# An antibody Fv against a Pseudomonas DUF1161 protein

The target, a DUF1161 domain-containing protein from Pseudomonas: MIVAGNALAAPKACEDLKAEIEAKIQAQGVTSYTLEIISAEEAKSQDPAMIVGSCNFGRMKIIYQKNDR

The starting Fv, numbered sequentially along VH and along VL: VH: EVQLVESGGGLVQPGGSLRLSCAASGFILILYTMHWVRQAPGKGLEWVASILAFRNYISYADSVKGRFTISADTSKNTAYLQMNSLRAEDTAVYYCARGGGYDYDGPTSNTLYYWGQGTLVTVSS VL: DIQMTQSPSSLSASVGDRVTITCRASQSIYDDLAWYQQKPGKAPKLLIYSADYLRSGVPSRFSGSRSGTDFTLTISSLQPEDFATYYCQQALITPVTFGQGTKVEIK

Predicted structure:
């Protein structure tokens, strides 16, 4: 079963991209945020402007949100 | 709140130079493709250049290659357009705009989600 | 390069009218088409992305559609605040290209 109510098990390339993006966020001094790999289907309910990356032939999106309280 | 604020426009003679700045707030600039789009008085929109600083992906319109340089200073969250060898046809309002994030094959989208207010560049004798 | 041919160049319509603006790509761009609204003295504002997805906060009277390389922006019931110039843009590849614009004027 590869489909859940959350993102599919992310390919290693998606985890590598997420880690690279996270390093860039942290280098900017941002300490409170969420960064998630979710399926493209799940991303349809999200503001597309929050998408900072895409991987696995567009099937997975990386969503960034800075937490301000 | 995402904001883009252009500055650096002005009056310049042909052959002169200007450097435009696009100060970004409300998002981390290195994560997104940044674009410059210009609009000559009474005319339509013309894309000028883009940069995705995350992977240093840069592209230019043919009309500006060799004369303009797009760059980003990620520590200042600011994109730049260095304009050299300016010509009368470069007269326009210059907008910066934020595009999409990273995909392994380049930017995720060239759709321009957010725009600054623009800065006027006038190239005249 | 991908050319975007937009029509008409201008139109006059009354409040309440249905307005249709078309844009044709010189080659396939799939659904990678955006529509922008620009009012005098202001920056363009994204209305529709991916051909038919309405940007959050944009009134539902705006819609987009695609048939092959032909794209349409429709305003179902024109309002006074819709007086503006509209641009299509292909978002598939660089160089990024726009249609020449359609000026919508109130009769």
């Amino acid at each position: 079963m590869i489909v859940a109510g959350n993102a599919l098990a992310a390919p290693k390339a998606c985890e590598d991209l997420k880690a690279e993006i996270e390093a860039k966020i942290q280098a900017q001094g941002v300490t409170s945020y969420t960064l998630e790999i979710i399926s493209a289907e799940e991303a349809k309910s999200q503001d597309p402007a929050m998408i900072v990356g895409s991987c696995n032939f567009g099937r997975m999106k990386i969503i960034y949100q800075k937490n301000d309280r | 709140e995402v904001q883009l604020v252009e500055s650096g426009g002005g009056l310049v003679q042909p052959g002169g130079s200007l450097r435009l700045s696009c100060a970004a707030s409300g998002f981390i600039l290195i994560l997104y493709t940044m674009h410059w789009v210009r609009q000559a008085p009474g005319k339509g929109l013309e894309w000028v250049a883009s940069i995705l600083a995350f992977r240093n992906y840069i592209s230019y319109a043919d009309s500006v290659k060799g004369r303009f340089t797009i760059s980003a200073d990620t520590s200042k969250n600011t994109a730049y357009l260095q304009m050299n060898s300016l010509r009368a046809e470069d007269t326009a309002v210059y907008y910066c705009a934020r595009g999409g994030g990273y995909d392994y094959d380049g930017p995720t989208s060239n759709t321009l989600y957010y725009w600054g207010q623009g800065t006027l560049v006038t190239v005249s004798s | 390069d991908i050319q975007m041919t937009q029509s008409p160049s201008s139109l006059s319509a009354s409040v309440g009218d249905r307005v249709t603006i078309t844009c044709r790509a010189s080659q396939s761009i799939y659904d990678d088409l955006a529509w922008y609204q620009q009012k005098p003295g202001k920056a363009p504002k994204l209305l529709i992305y991916s051909a038919d997805y309405l940007r959050s906060g944009v009134p539902s009277r705006f819609s987009g559609s695609r048939s092959g390389t032909d794209f349409t922006l429709t305003i179902s019931s024109l309002q006074p605040e819709d007086f503006a110039t509209y641009y299509c843009q292909q978002a598939l590849i660089t160089p990024v290209t726009f249609g020449q614009g359609t000026k919508v004027e109130i009769k």

All structures here were computer models, and all effects on binding were predicted from them, not measured.

## CDR-H3 and its neighbours

Let's begin with VH Arg98→Val + VH Tyr104→Val. This design was predicted to bind more tightly and became the current lead. Both replacements sat in CDR-H3, where the arginine had hydrogen-bonded to the backbone of target Ala49 and the tyrosine had rested against target Ala13 and Cys55. Neither valine held a steady contact, but VL Tyr49 and VL Tyr53 now reached target Gln46 and Lys44. Perhaps smaller side chains let the Fv settle differently.

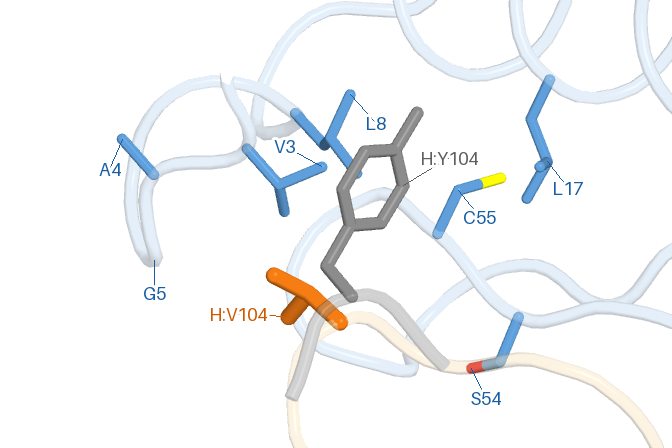
VH Tyr104→Val near target Leu17, Ser54 and Cys55, with the old side chain gray, the new one orange and the target blue. Here and below, any dashes link polar atoms that lie close in one sampled model; some don't hold up in repeat predictions, and the text doesn't count them.

Next came VH Tyr32→Phe + VH Gly101→Ile + VL Tyr49→Phe, which tightened predicted binding again and took over the lead. VH Gly101 had only grazed the target, whereas isoleucine lay along its strand from Ile51 to Ser54. The tyrosines gave up hydrogen bonds to the target backbone, although VH Phe32 packed against target Ala49 and Val52. Added nonpolar contact plausibly outweighed those losses.

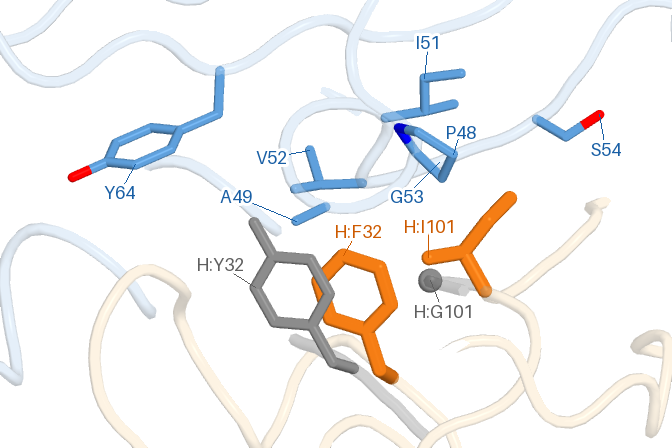
VH Tyr32→Phe and VH Gly101→Ile beside target Ala49 and Ile51 to Ser54.

## CDR-H1 and the target's helix and strand

With VH Gly26→Leu + VH Leu31→Gly, predicted binding was far weaker, so the lead stood. VH Leu31 had bridged the target's helix at Ile21 and its strand at Val52. Glycine left that hydrophobic patch largely uncovered, and the new VH Leu26 merely brushed target Ala49.

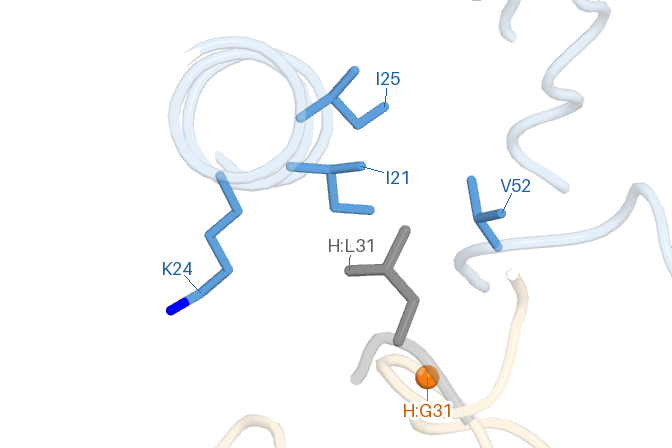
VH Leu31→Gly among target Ile21, Lys24, Ile25 and Val52.

VH Ile28→Val + VH Phe32→Trp + VH Asp105→Phe was predicted to bind much more weakly and was dropped. In the lead, VH Ile28 touched target Ile25 and Tyr64, while VH Asp105 hydrogen-bonded to the backbone of target Asn56 and Phe57, something a phenyl ring cannot do. The new design had no reliable bound arrangement, so the cause stayed uncertain.

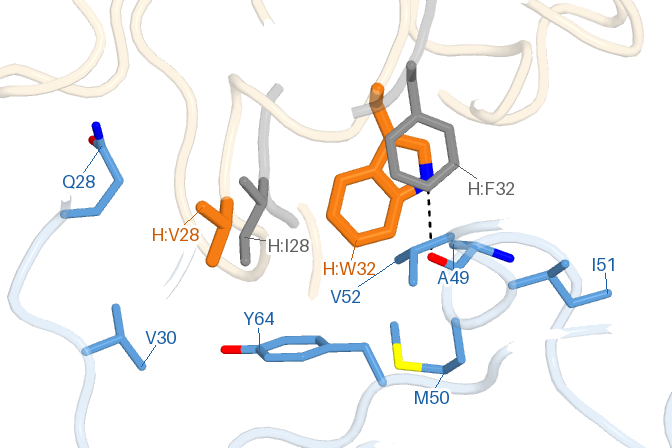
VH Phe32→Trp and VH Ile28→Val near target Gln28, Ala49, Val52 and Tyr64.

For VH Phe54→Tyr + VH Ile101→Pro + VH Asp105→Trp, the prediction was far weaker binding, and the lead was unchanged. In CDR-H2, VH Phe54 had covered target Leu17, Glu20, Ile21 and Lys24. Tyrosine hydrogen-bonded to the glutamate but lost the leucine and isoleucine. The proline kept most of the strand packing, while the tryptophan touched target Phe57 without the aspartate's hydrogen bonds.

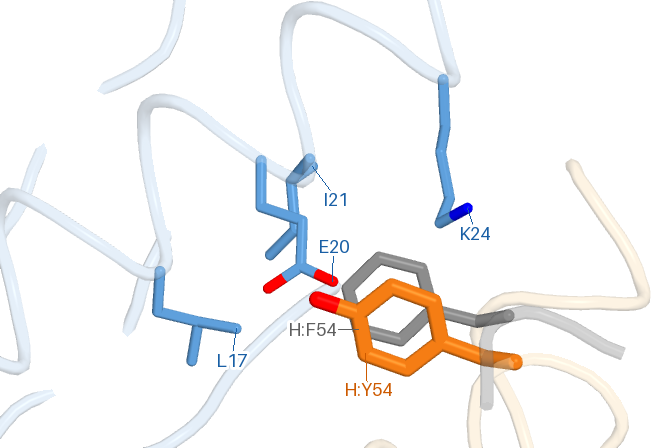
VH Phe54→Tyr facing target Leu17, Glu20, Ile21 and Lys24.

VH Phe32→Gln + VH Tyr102→Gly also weakened predicted binding sharply and was set aside. Glutamine found the backbone of target Ala49 and Ile51 but let go of Val52. Glycine lost the tyrosine's packing on target Leu17, and the backbone hydrogen bonds from VH residues 102 and 104 to target Ser54 disappeared. A more flexible CDR-H3 may have held that strand poorly.

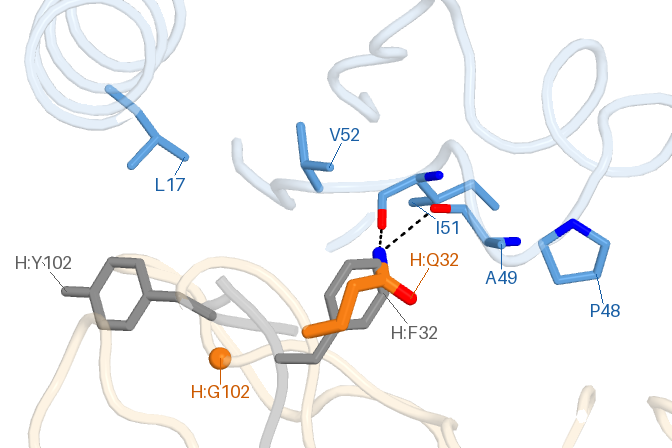
VH Phe32→Gln and VH Tyr102→Gly with target Leu17, Ala49, Ile51 and Val52.

## Along the strand and on either side

Then came VH Ile101→Pro by itself. It was predicted to bind more tightly and became the current lead. Proline covered target Ile51, Val52 and Gly53, giving up Ser54, while VH Phe27 and VH Phe32 gained target Ala49 and Ile51, respectively. Its ring may have stiffened the loop in a useful shape. That also pointed to the replacements at VH 54 or 105 as the trouble in the earlier proline design.

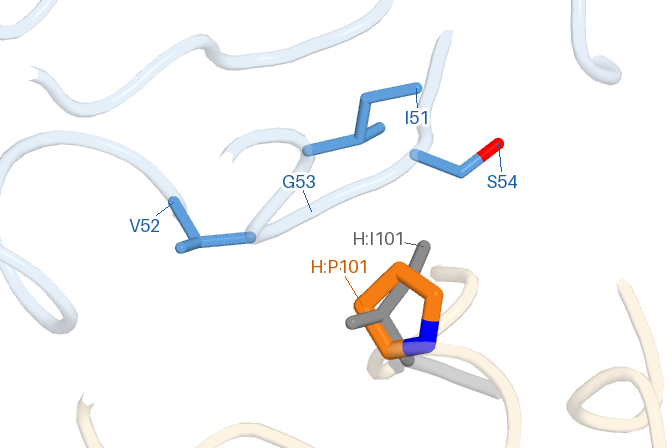
VH Ile101→Pro along target Ile51, Val52, Gly53 and Ser54.

Far weaker binding was predicted for VH Gly26→Arg + VH Arg55→Met + VH Asp103→Tyr, which went no further. It removed the VH Arg55 salt bridge to target Glu20 and the aspartate that had hydrogen-bonded to target Ser54. The model could not place this Fv with confidence, leaving the explanation open.

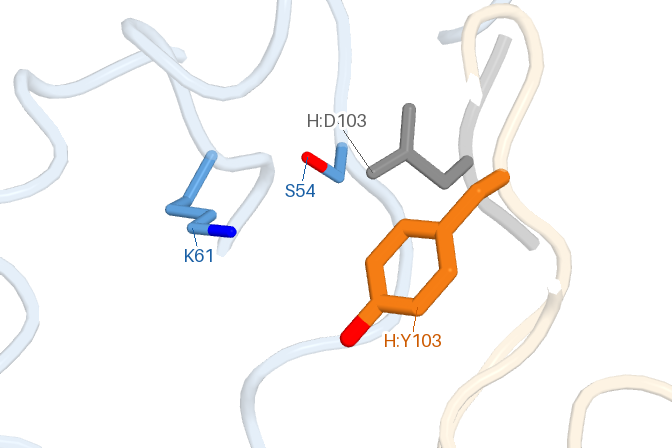
VH Asp103→Tyr near target Ser54 and Lys61.

VH Ala53→Pro + VL Arg55→Phe was predicted to bind more tightly, and both replacements were carried forward. The arginine in CDR-L2 had made no lasting contact, but phenylalanine packed against target Pro48, and aromatic rings often sit well on proline. VH residue 53 stayed clear of the target, so any contribution from it was probably through the shape of CDR-H2.

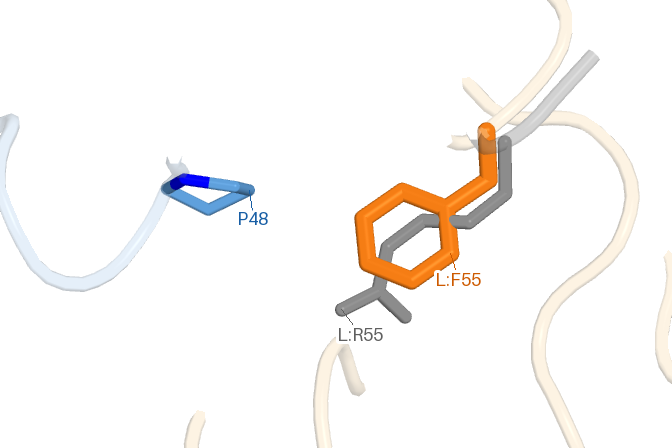
VL Arg55→Phe beside target Pro48.

The pair VH Arg55→Gly + VL Tyr53→Ser gave weaker predicted binding and was not kept. Glycine erased the salt bridge to target Glu20, and serine lost the tyrosine's hydrogen bond and packing with target Lys44. Either loss could have been responsible.

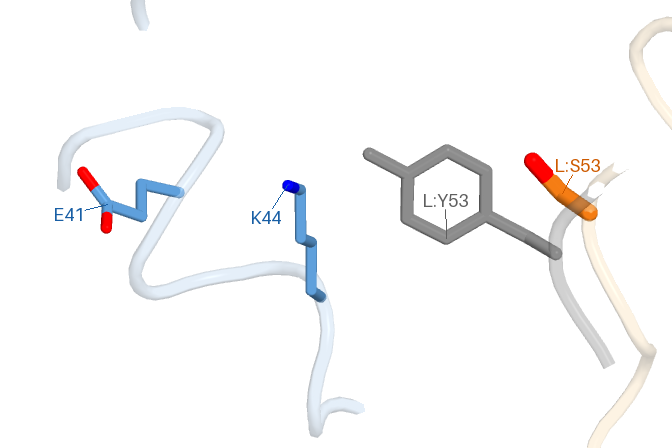
VL Tyr53→Ser near target Glu41 and Lys44.

With VH Ile28→Leu + VH Ile30→Phe, predicted binding hardly moved, and the lead stayed. Leucine matched isoleucine's contacts with target Ile25 and Tyr64. Phenylalanine spread from target Lys24 onto Ile25 and Gln28, but the extra coverage brought no evident benefit.

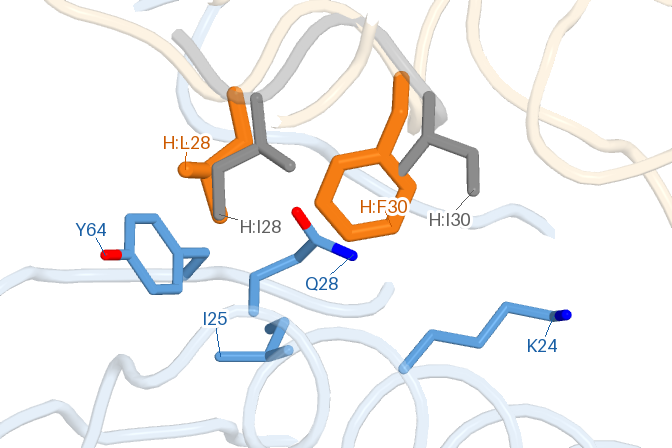
VH Ile28→Leu and VH Ile30→Phe against target Lys24, Ile25, Gln28 and Tyr64.

## The base and tip of CDR-H3

VH Val98→Arg restored the starting residue. It was predicted to bind far more weakly and was discarded. Valine had no steady target contact, and arginine only skimmed target Pro48 and Ala49. Yet neighbouring contacts vanished: VH Phe32 with target Ala49, VH Tyr113 with target Pro48, and the VH Tyr114 hydrogen bond to target Asp47. The long, charged side chain probably crowded this corner.

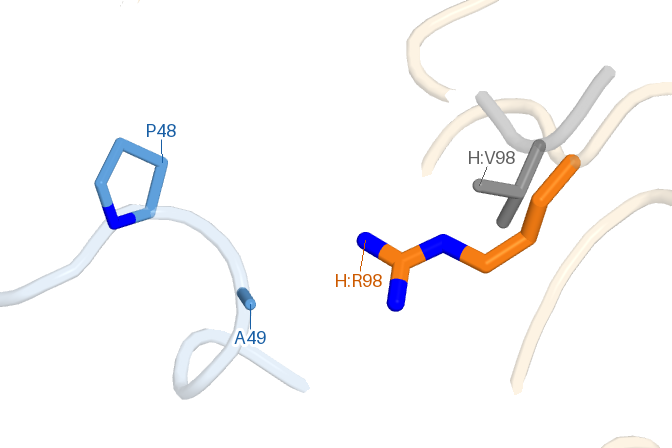
VH Val98→Arg next to target Pro48 and Ala49.

In VH Ile28→Leu + VH Val98→Arg + VH Asn110→Gln, predicted binding again fell steeply, and the lead held. This time the arginine hydrogen-bonded to the backbone of target Ala49, but VH Phe32 still lost that residue. The leucine touched target Ile25 without Tyr64, and VH residue 110 remained away from the target. The arginine was the likeliest cause, given its effect alone.

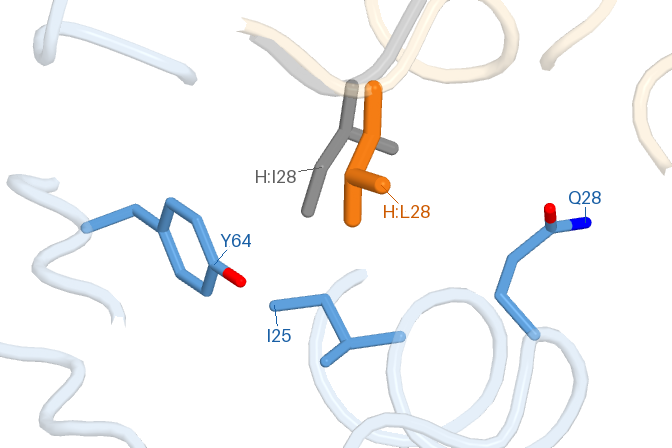
VH Ile28→Leu near target Ile25, Gln28 and Tyr64.

VH Asp103→Ala + VL Tyr53→Asn was predicted to bind about as tightly as the current lead, which remained in place. The hydrogen bonds to target Ser54 and Lys44 both went, along with most of the packing there. These contacts seemed dispensable, making the Glu20 salt bridge the likelier loss behind the earlier VH Arg55→Gly design.

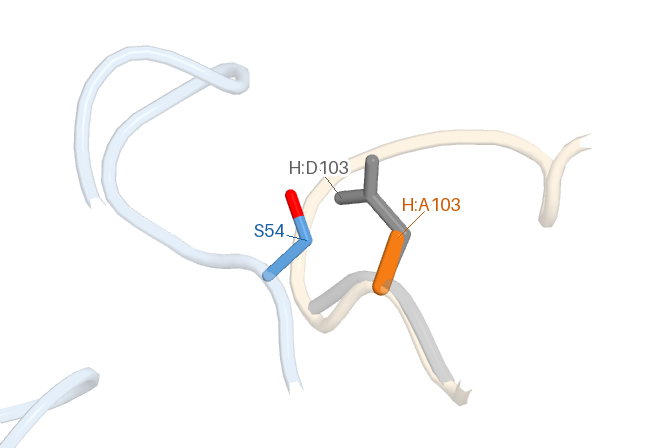
VH Asp103→Ala beside target Ser54.

## CDR-H1, CDR-H3 and the VL edge

For VH Ile28→Leu + VH Ile30→Val + VH Phe32→Leu, the model predicted tighter binding, and this became the current lead. VH Leu28 retained target Ile25 and Tyr64, and VH Val30 touched target Gln28 as well as Lys24. VH Leu32 kept target Ala49 but released Ile51 and Val52, while VH Tyr114 gained packing on target Asp47 and Ala49. A slimmer CDR-H1 may have seated better, though no single replacement could be credited.

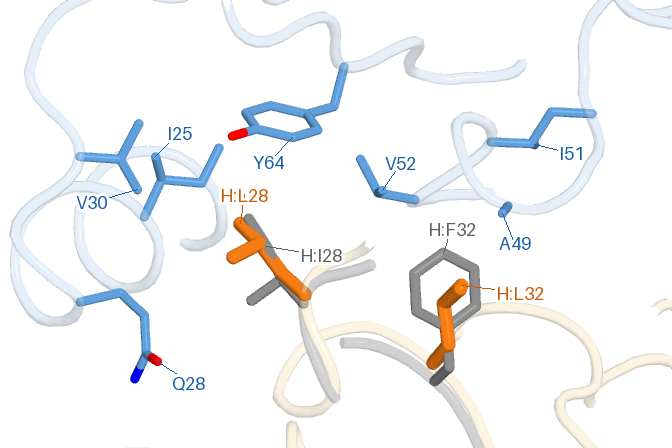
VH Phe32→Leu and VH Ile28→Leu near target Ile25, Ala49, Val52 and Tyr64.

VH Leu28→Asn + VH Val104→Ala + VH Tyr114→Trp was predicted to bind much more weakly and was left behind. Asparagine traded hydrophobic contact with target Ile25 and Tyr64 for a hydrogen bond to target Gln28. Alanine kept the backbone bond to target Ser54 but fell short of Leu17, and tryptophan lost target Asp47. The losses were too scattered to single one out.

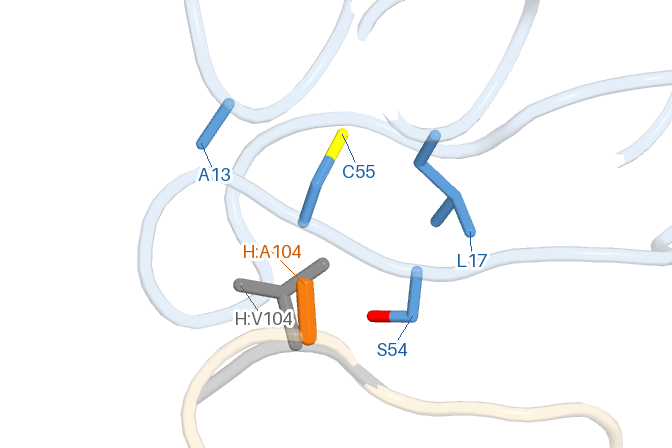
VH Val104→Ala among target Ala13, Leu17, Ser54 and Cys55.

VH Val104→Arg + VL Phe49→Tyr + VL Tyr53→Ser left predicted binding essentially unchanged and did not displace the lead. Arginine exchanged target Leu17 for Ala13 while preserving contact with Cys55 and the backbone bond to Ser54. Both VL positions lost touch with target Lys44, again suggesting that this edge mattered little.

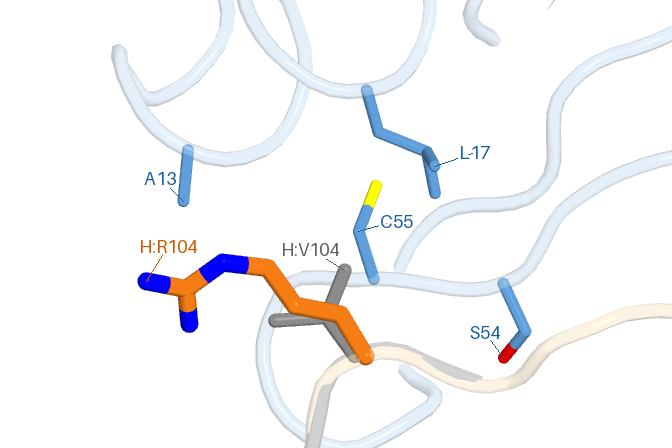
VH Val104→Arg among target Ala13, Leu17, Ser54 and Cys55.

## What the target asks of a binder

The best design overall was the lead reached with VH Ile28→Leu + VH Ile30→Val + VH Phe32→Leu. It had a confidently modelled interface and was predicted to bind far more tightly than the starting Fv.

Its sequence: VH: EVQLVESGGGLVQPGGSLRLSCAASGFLLVLLTMHWVRQAPGKGLEWVASILPFRNYISYADSVKGRFTISADTSKNTAYLQMNSLRAEDTAVYYCAVGGPYDVDGPTSNTLYYWGQGTLVTVSS VL: DIQMTQSPSSLSASVGDRVTITCRASQSIYDDLAWYQQKPGKAPKLLIFSADYLFSGVPSRFSGSRSGTDFTLTISSLQPEDFATYYCQQALITPVTFGQGTKVEIK

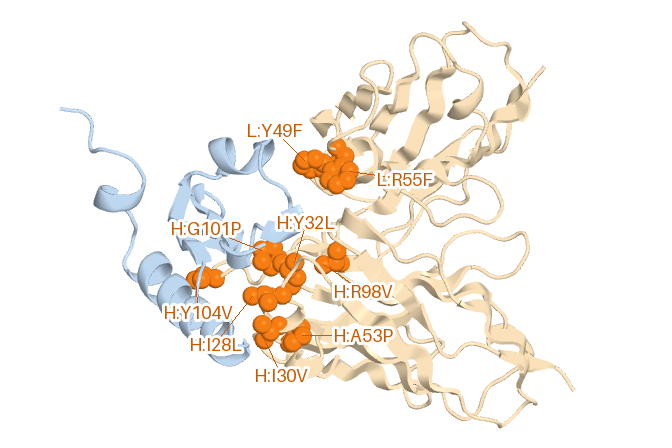
The whole final complex, with the target pale blue, the Fv pale orange and side chains that differ from the start as orange spheres.

So what did the predictions favor? They favored nonpolar cover over the target's helix and adjoining strand: leucine or isoleucine at VH 28 against Ile25 and Tyr64, VH Leu31 across Ile21 and Val52, and VH Phe54 over Leu17 and Ile21. Beside these, VH Arg55 supplied a positive charge for target Glu20.

Along the strand, they favored VH Pro101, backbone pairing of VH Tyr102 and VH residue 104 with target Ser54, and VH Asp105 bonding to the following loop. Around target Asp47 to Ala49, they favored a compact VH Val98, a nonpolar VH Leu32, and aromatic rings at VH 114 and VL 55. The side chains at VH 103, VH 104 and VL 53 appeared more forgiving.

The clearest thing to avoid was arginine at VH 98. Designs with glycine at VH 31, 55 or 102, a bulky aromatic at VH 105, or hydrogen bonds gained at the expense of hydrophobic packing were also predicted to bind more weakly, though those replacements were only ever tried in combination.